The target was a reverse transcriptase domain-containing protein from the butterfly Parnassius mnemosyne, possibly just one domain of it. The site combined an exposed beta strand with neighboring helices and loops, and the binder was a 63-residue miniprotein.

Target: MKLTPKHDVEHFIETNGPPLHCRACPIAPHRYEQVRKEFGNMIEQGICRPSKTLWSSPLHVVPKKNGELRVCEDYRRLNSITTPDRYPIPRVKYFTHKLSDKTTFSTIDLKRAYEQIKVRDEDIEKTAIITPMGLFEFLRMTPGLKNAGQTFQRFIHEVLD

Starting binder: EYILELYLGDKLVKKIKVKESDVTVYQKGDVIIIALPDGEIIILVKKDNKKVAKKLVEILKKR

Computed backbone of the complex, before any changes:
Amino acid sequence: MKLTPKHDVEHFIETNGPPLHCRACPIAPHRYEQVRKEFGNMIEQGICRPSKTLWSSPLHVVPKKNGELRVCEDYRRLNSITTPDRYPIPRVKYFTHKLSDKTTFSTIDLKRAYEQIKVRDEDIEKTAIITPMGLFEFLRMTPGLKNAGQTFQRFIHEVLD
Amino acid sequence: EYILELYLGDKLVKKIKVKESDVTVYQKGDVIIIALPDGEIIILVKKDNKKVAKKLVEILKKR
Repeated sequence: MKLTPKHDVEHFIETNGPPLHCRACPIAPHRYEQVRKEFGNMIEQGICRPSKTLWSSPLHVVPKKNGELRVCEDYRRLNSITTPDRYPIPRVKYFTHKLSDKTTFSTIDLKRAYEQIKVRDEDIEKTAIITPMGLFEFLRMTPGLKNAGQTFQRFIHEVLD
Repeated sequence: EYILELYLGDKLVKKIKVKESDVTVYQKGDVIIIALPDGEIIILVKKDNKKVAKKLVEILKKR
């Protein structure tokens, strides 16, 4: 088994119907700067960019247990019109046997792992998130997108070729 | 509801109580990747494949 540091896997968002419009969810004014900083960081890292697309999904801001805020893309409506990907993913019950020959090596944030995968150029606009501070579309795959797991499985298969 | 028990040799290293819908498993050969509901990814490899796991971690953290 060998590793391939570069890969061609992209996330596809195949939809049925015209662009979906959602209104921005209100954000409490005292949270504006943290949300602005989060999107500014993502723009600087090339994860998202400002958008003029007709597509929009809302953003929710939720508190973490430690008092920090988490921005949460709400793709439930987009996902409802996205074509399911049938690429096989192993089921958890097939791993009820003892894994005694294996080791754990790392904990990695799933969002950061998914961000290694580009969204297909023509589908980037469909990822757009509307906020009171603007409309932003994602260049990189996020965990809330339908089929993200299937795309990640393809990515794992390619990089571990 | 399932209980995932992860062993290193005979020693229990991690015990995770999960619903099947909350956990996603990815696999290629002897490499197993478990995505947990809290957003943690656990990479499981055989002892003699530690270099593969280290390189995979580097790829997944590249950005």

All structures and outcomes here were computed, with each effect judged by comparing predicted interfaces, and nothing was measured. Every variant was built on the best design so far and compared with it.

E40D+K61E made no appreciable predicted difference and was not kept. Binder residue 40 traded contact with target Thr107 for a position near the like-charged Asp109. Binder Glu61 retained the lysine's contacts with target Ile108 and Arg112 despite the charge reversal.

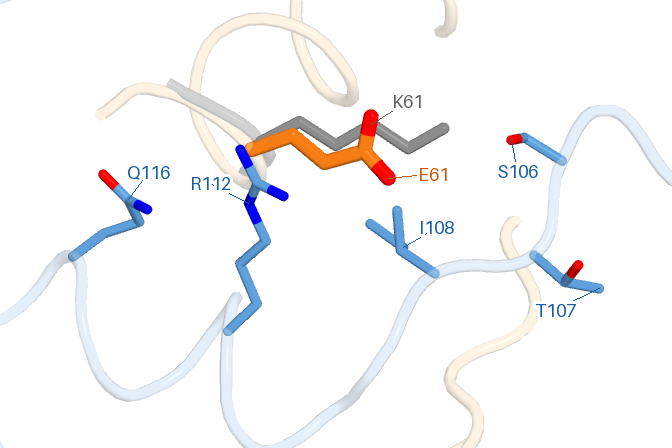
K61E near target Ile108 and Arg112, with the old side chain gray, the new one orange and target residues blue. Here and below, any dashes link polar atoms that lie close in one sampled model; the text counts only contacts that most of the models share.

G39D+K61D was also neutral in the prediction. The binder's new Asp39 and Asp61 formed salt bridges with target Arg70 and Arg112, respectively. Such pairs compete with water when exposed, which may explain why they brought no net benefit.

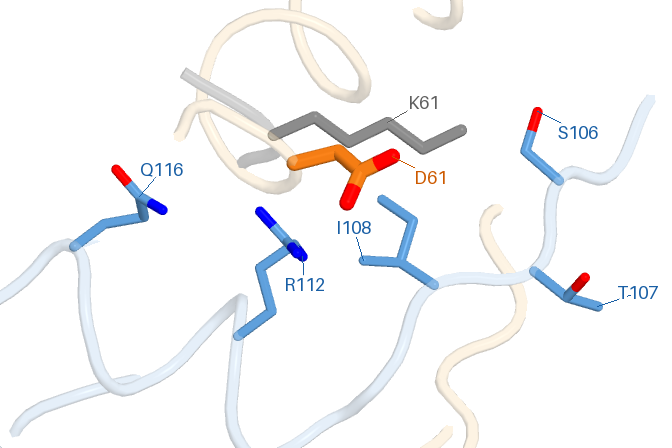
K61D with target Ile108, Arg112 and Gln116.

Y26F+I33L gave a large predicted gain and became the best design so far. Binder residue 26 lost its hydroxyl and its hydrogen bond to target Tyr114, but the ring stayed against Gly149, Phe152 and Gln153 and now reached Ile89. Binder Leu33 added target Phe152 to the existing Ile156 contact. Closer nonpolar packing around Phe152 was a plausible cause, though neither replacement was tested alone.

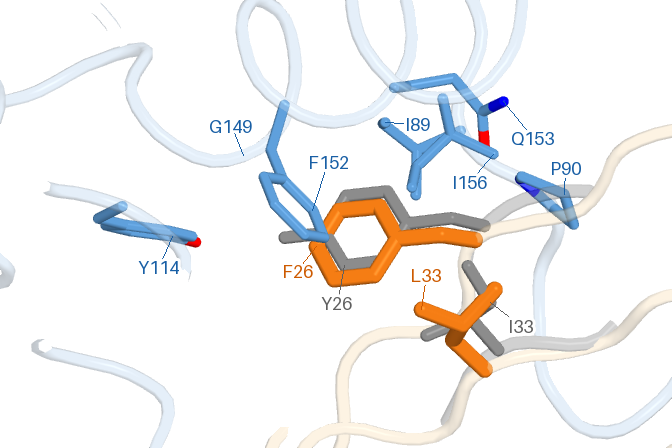
Y26F+I33L among target Ile89, Tyr114, Phe152 and Ile156.

E40A+A53N produced a predicted loss. Binder Ala40 could not keep the glutamate's hydrogen bond to target Thr107. Binder Asn53 met target Thr104 and hydrogen-bonded to Ser106, but gave up the alanine's contact with Phe105, a ring probably better served by a nonpolar neighbor.

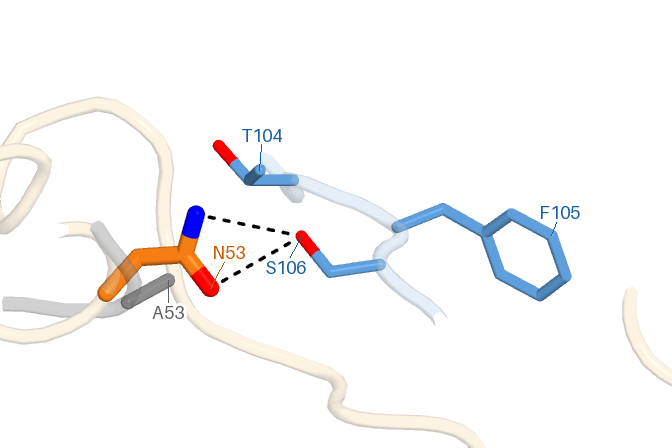
A53N beside target Thr104, Phe105 and Ser106.

A predicted loss also followed Y2F+L56A. Binder Phe2 held on to target Val92 but no longer contacted Lys93. Binder Ala56 still touched target Leu160, although a methyl group would be expected to cover it less fully than leucine did.

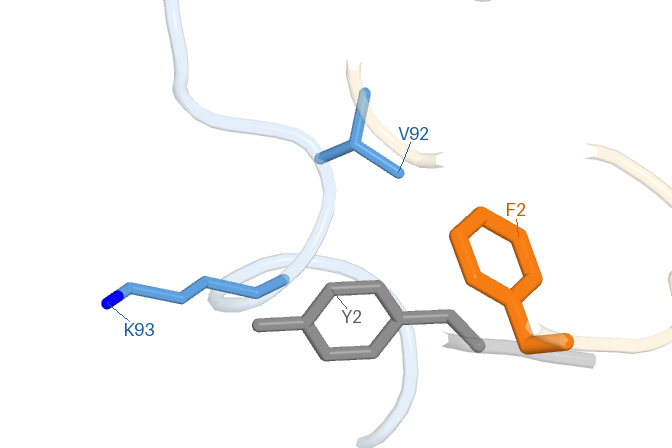
Y2F next to target Val92 and Lys93.

I41L+K61S brought a predicted gain and was carried forward. Like the isoleucine, binder Leu41 made a backbone hydrogen bond with target Ile108 and nestled among Ile108, Leu110 and Phe152. Binder Ser61 only grazed the target, while binder Ala35 picked up target Leu110. Leucine's different branching may have fitted better, but the contacts did not settle the cause.

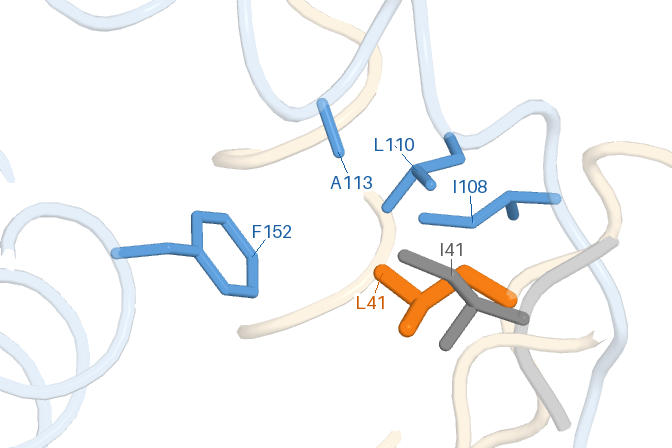
I41L among target Ile108, Leu110, Ala113 and Phe152.

With F26L+I43L, the result was a predicted loss. Binder Leu26 touched target Gln153 and Ile156, abandoning Ile89, Gly149 and Phe152, which suggested that the broad ring mattered. Binder residue 43 gained packing against target Ser106 and Ile108 but lost its backbone hydrogen bond with Phe105.

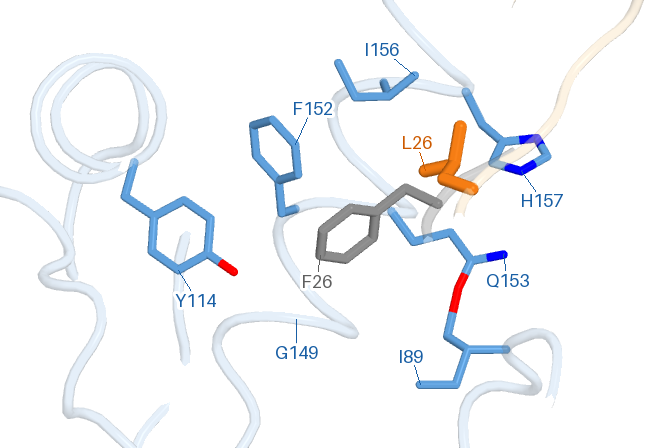
F26L with target Ile89, Gly149, Phe152, Gln153 and Ile156.

L41E+R63M caused a large predicted loss. The complex could not be modelled reliably, so no new contacts could be read. Binder Leu41 had sat in a hydrophobic pocket, where burying a carboxylate would probably be costly. Removing binder Arg63 also took away the side chain that had hydrogen-bonded to target Gln45.

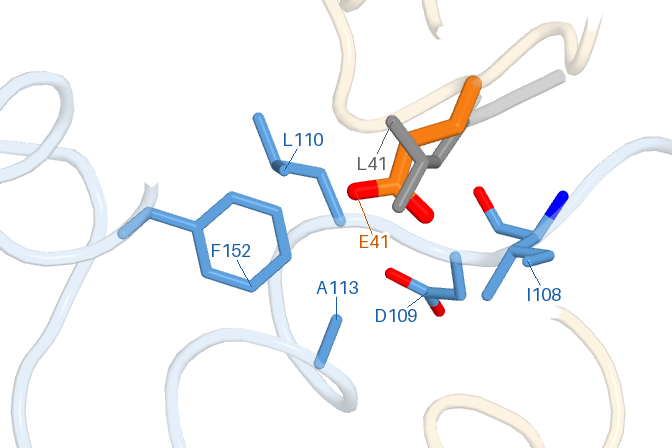
L41E with target Ile108, Leu110 and Phe152.

L41Q+K47H likewise ended in a large predicted loss. Binder Gln41 merely brushed the target strand, losing both the Phe152 contact and the backbone bond to Ile108. Binder residue 47 exchanged contact with target Thr103 for a hydrogen bond to the Thr104 backbone. Together with the glutamate variant, this suggested that the pocket disfavored polar groups, charged or not.

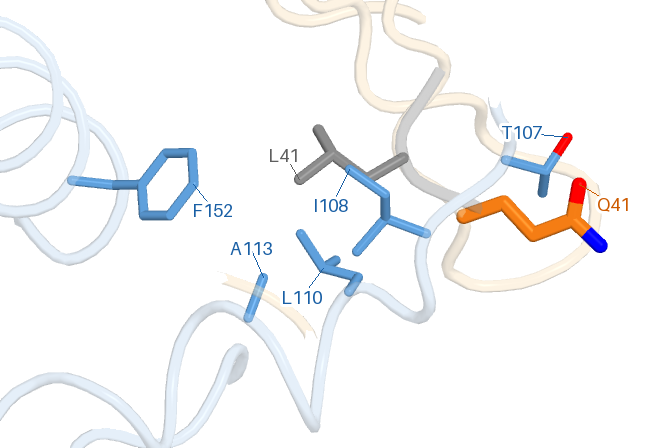
L41Q with target Thr107, Ile108, Leu110 and Phe152.

Y7R+R63S left the prediction essentially unchanged. Binder Arg7 preserved backbone pairing with target Thr104, which needs no particular side chain. Binder Ser63 lost the hydrogen bond to target Gln45 but also removed a positive charge near Arg112, and these effects may have offset each other.

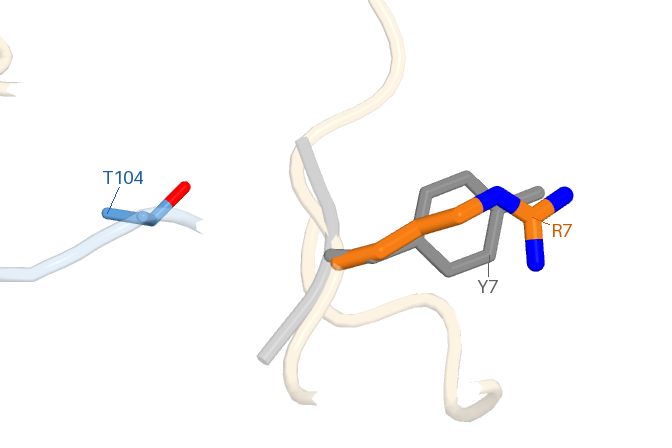
Y7R beside target Thr104.

Neither a predicted gain nor a loss came from I42V+K50R. Both replacements were conservative and kept their partners, with binder Val42 against target Thr107 and binder Arg50 against target Phe105.

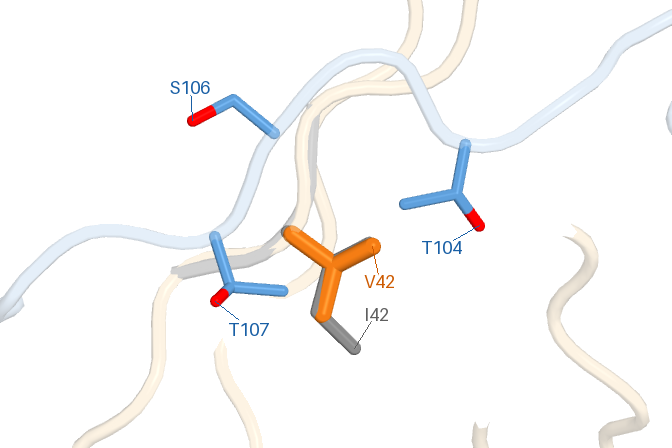
I42V near target Thr104, Ser106 and Thr107.

L44A+K50E came out about level in the prediction too. Binder residue 44 shifted from target Thr104 to Lys102 and Phe105, while binder residue 50 left Phe105 and hydrogen-bonded to Thr104. This stretch seemed able to swap partners at little cost.

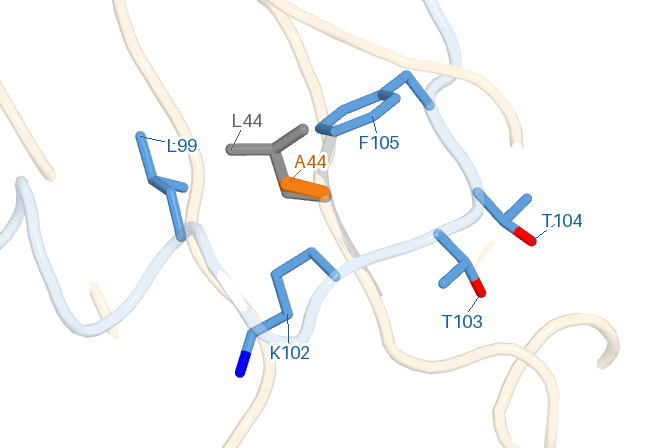
L44A with target Lys102, Thr104 and Phe105.

G39W+R63Q had little predicted effect. Binder Trp39 kept the backbone bond with target Leu110 and spread over Arg70, Leu110, Lys111 and Pro143. However, binder Gln63 lacked the bond to target Gln45, and backbone bonds to target Thr104 and Phe105 disappeared, perhaps cancelling the extra packing.

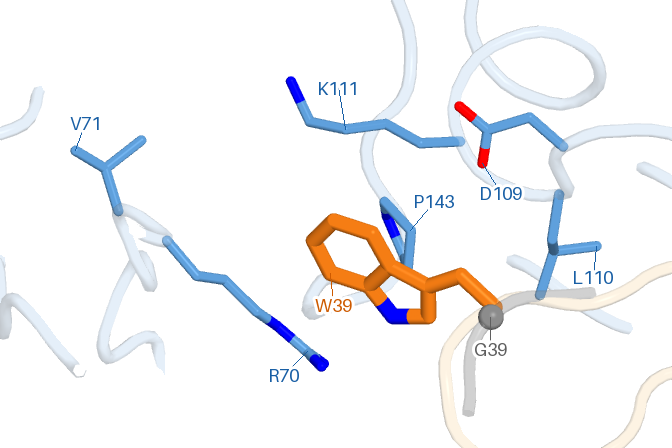
G39W with target Arg70, Leu110, Lys111 and Pro143.

Y7K+L8D yielded a predicted gain and became the best design so far. Binder Lys7 retained backbone bonds with target Thr103 and Thr104 and added a hydrogen bond to the Ser100 backbone. Binder Asp8, like the leucine before it, hardly touched the target. Polar side chains may have suited this rim better than bulky, greasy ones.

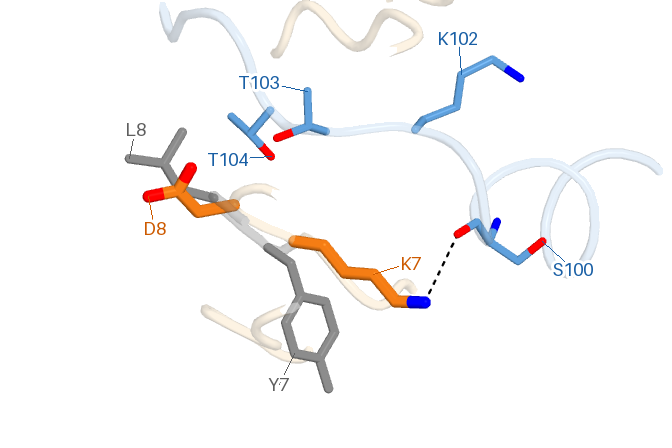
Y7K+L8D beside target Ser100, Lys102, Thr103 and Thr104.

L41F+S61P led to a large predicted loss, with no dependable model of the complex. Binder Phe41 brought extra bulk to the position facing target Ile108, Leu110 and Phe152. Proline, which lacks a backbone NH, could have distorted the end of the binder's helix at position 61. This variant alone could not separate the two.

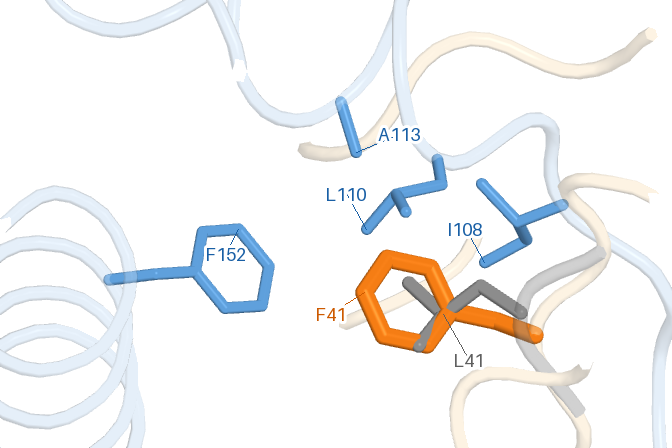
L41F with target Ile108, Leu110, Ala113 and Phe152.

K14R+A53L delivered a predicted gain and was kept. Binder Arg14 only skimmed target Thr107, but binder Leu53 extended the alanine's Phe105 contact to Thr104 and Ser106, making fuller nonpolar coverage the likelier explanation. The rim also rearranged: binder Lys7 lost its hydrogen bonds, while binder Asp8 bonded to target Thr104 and binder Gly9 paired with the target's Thr103 backbone.

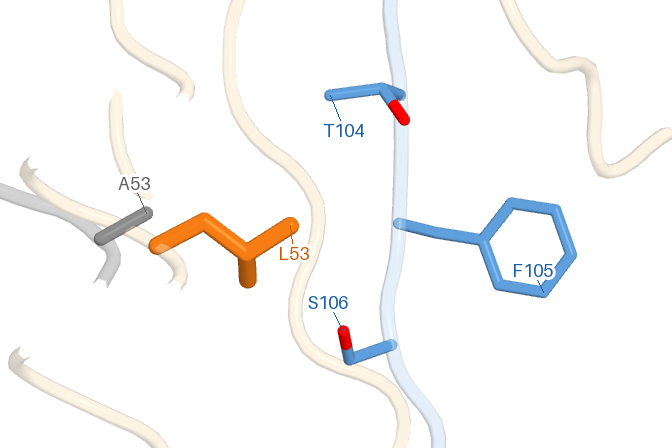
A53L against target Thr104, Phe105 and Ser106.

D8T+G9A resulted in a predicted loss. Both of those new rim bonds vanished, as did the salt bridge from binder Asp10 to target Lys102. Threonine may have been too short to stand in for aspartate, or the loop may have needed glycine's backbone freedom.

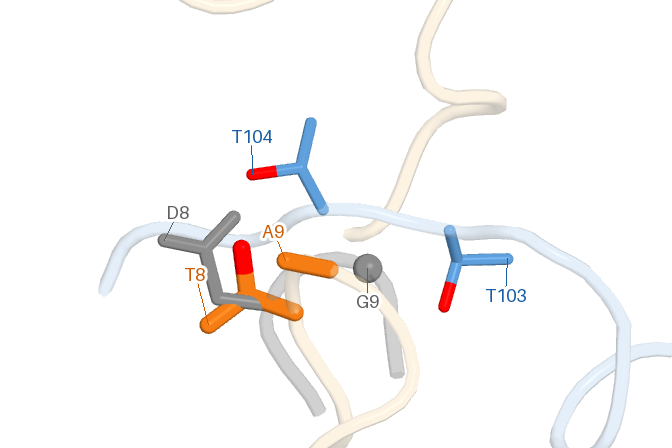
D8T+G9A next to target Thr103 and Thr104.

For E20P+F26N the outcome was a predicted loss. Binder Pro20 still touched target Val92, but the binder sat differently, and its Asn26 lay against target Leu160, away from the ring's former partners. The rim bonds of binder residues 8 to 10 were lost too. As with leucine, removing the aromatic ring seemed to loosen an anchor.

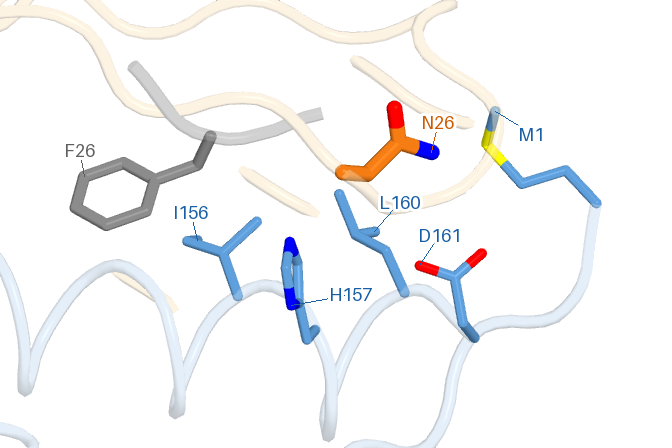
F26N with target Ile156, His157 and Leu160, the old binder laid onto the new pose.

V13I+L41F made no real predicted difference and was not kept. Binder Ile13 stayed on target Phe105. Binder Phe41 kept the leucine's contacts and added target Ala113, while binder Leu33 lost touch with target Phe152. The pocket could therefore hold a ring in this background, pointing to proline as the likelier problem in L41F+S61P.

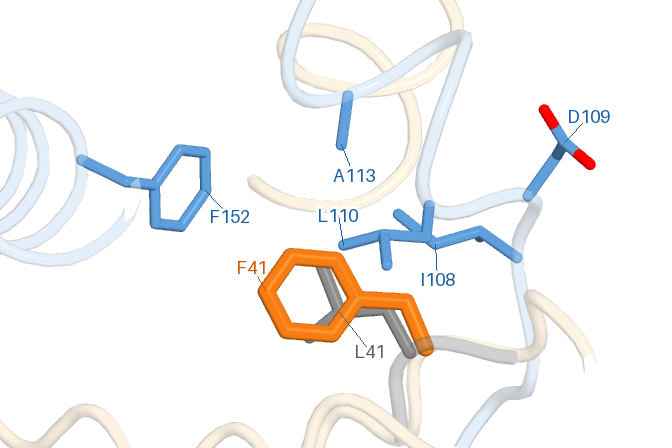
L41F among target Ile108, Asp109, Leu110, Ala113 and Phe152.

The best design overall carried Y7K+L8D+K14R+Y26F+I33L+I41L+A53L+K61S. It showed a large predicted gain over the start, with a confidently modelled interface.

Final binder: EYILELKDGDKLVRKIKVKESDVTVFQKGDVILIALPDGELIILVKKDNKKVLKKLVEILSKR

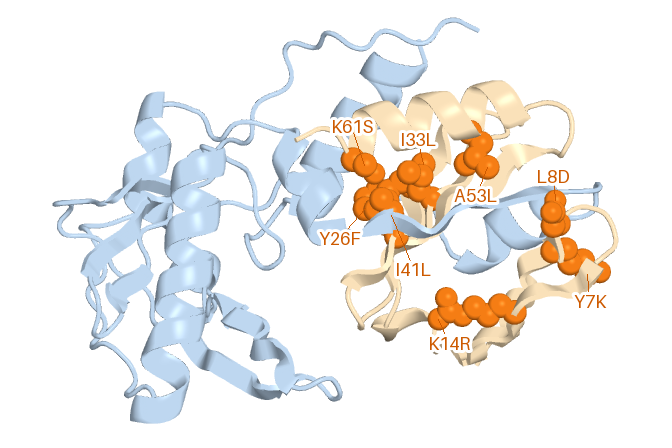
The final complex, with the target pale blue, the binder pale orange and side chains that differ from the start as orange spheres.

Taken together, the predictions favored a binder that paired its backbone with the target strand from Thr104 to Leu110 and covered the adjacent hydrophobic surface. Binder position 41 needed a nonpolar side chain for target Ile108, Leu110 and Phe152, with leucine retained and phenylalanine tolerated. Phenylalanine at binder position 26 and leucine at 33 worked well together around target Phe152, which binder Leu60 also contacted. Leucine was favored at binder position 53 over target Phe105, and the rim near target Thr103 and Thr104 suited binder Asp8 and Gly9.

The predictions argued against polar residues at binder position 41, smaller nonaromatic ones at 26 and proline at 61, and more tentatively against asparagine at 53 or alanine at 56. Extra salt bridges or bulk at the edge of the site brought no predicted benefit. Because replacements always came in pairs, these preferences remained inferences about individual positions.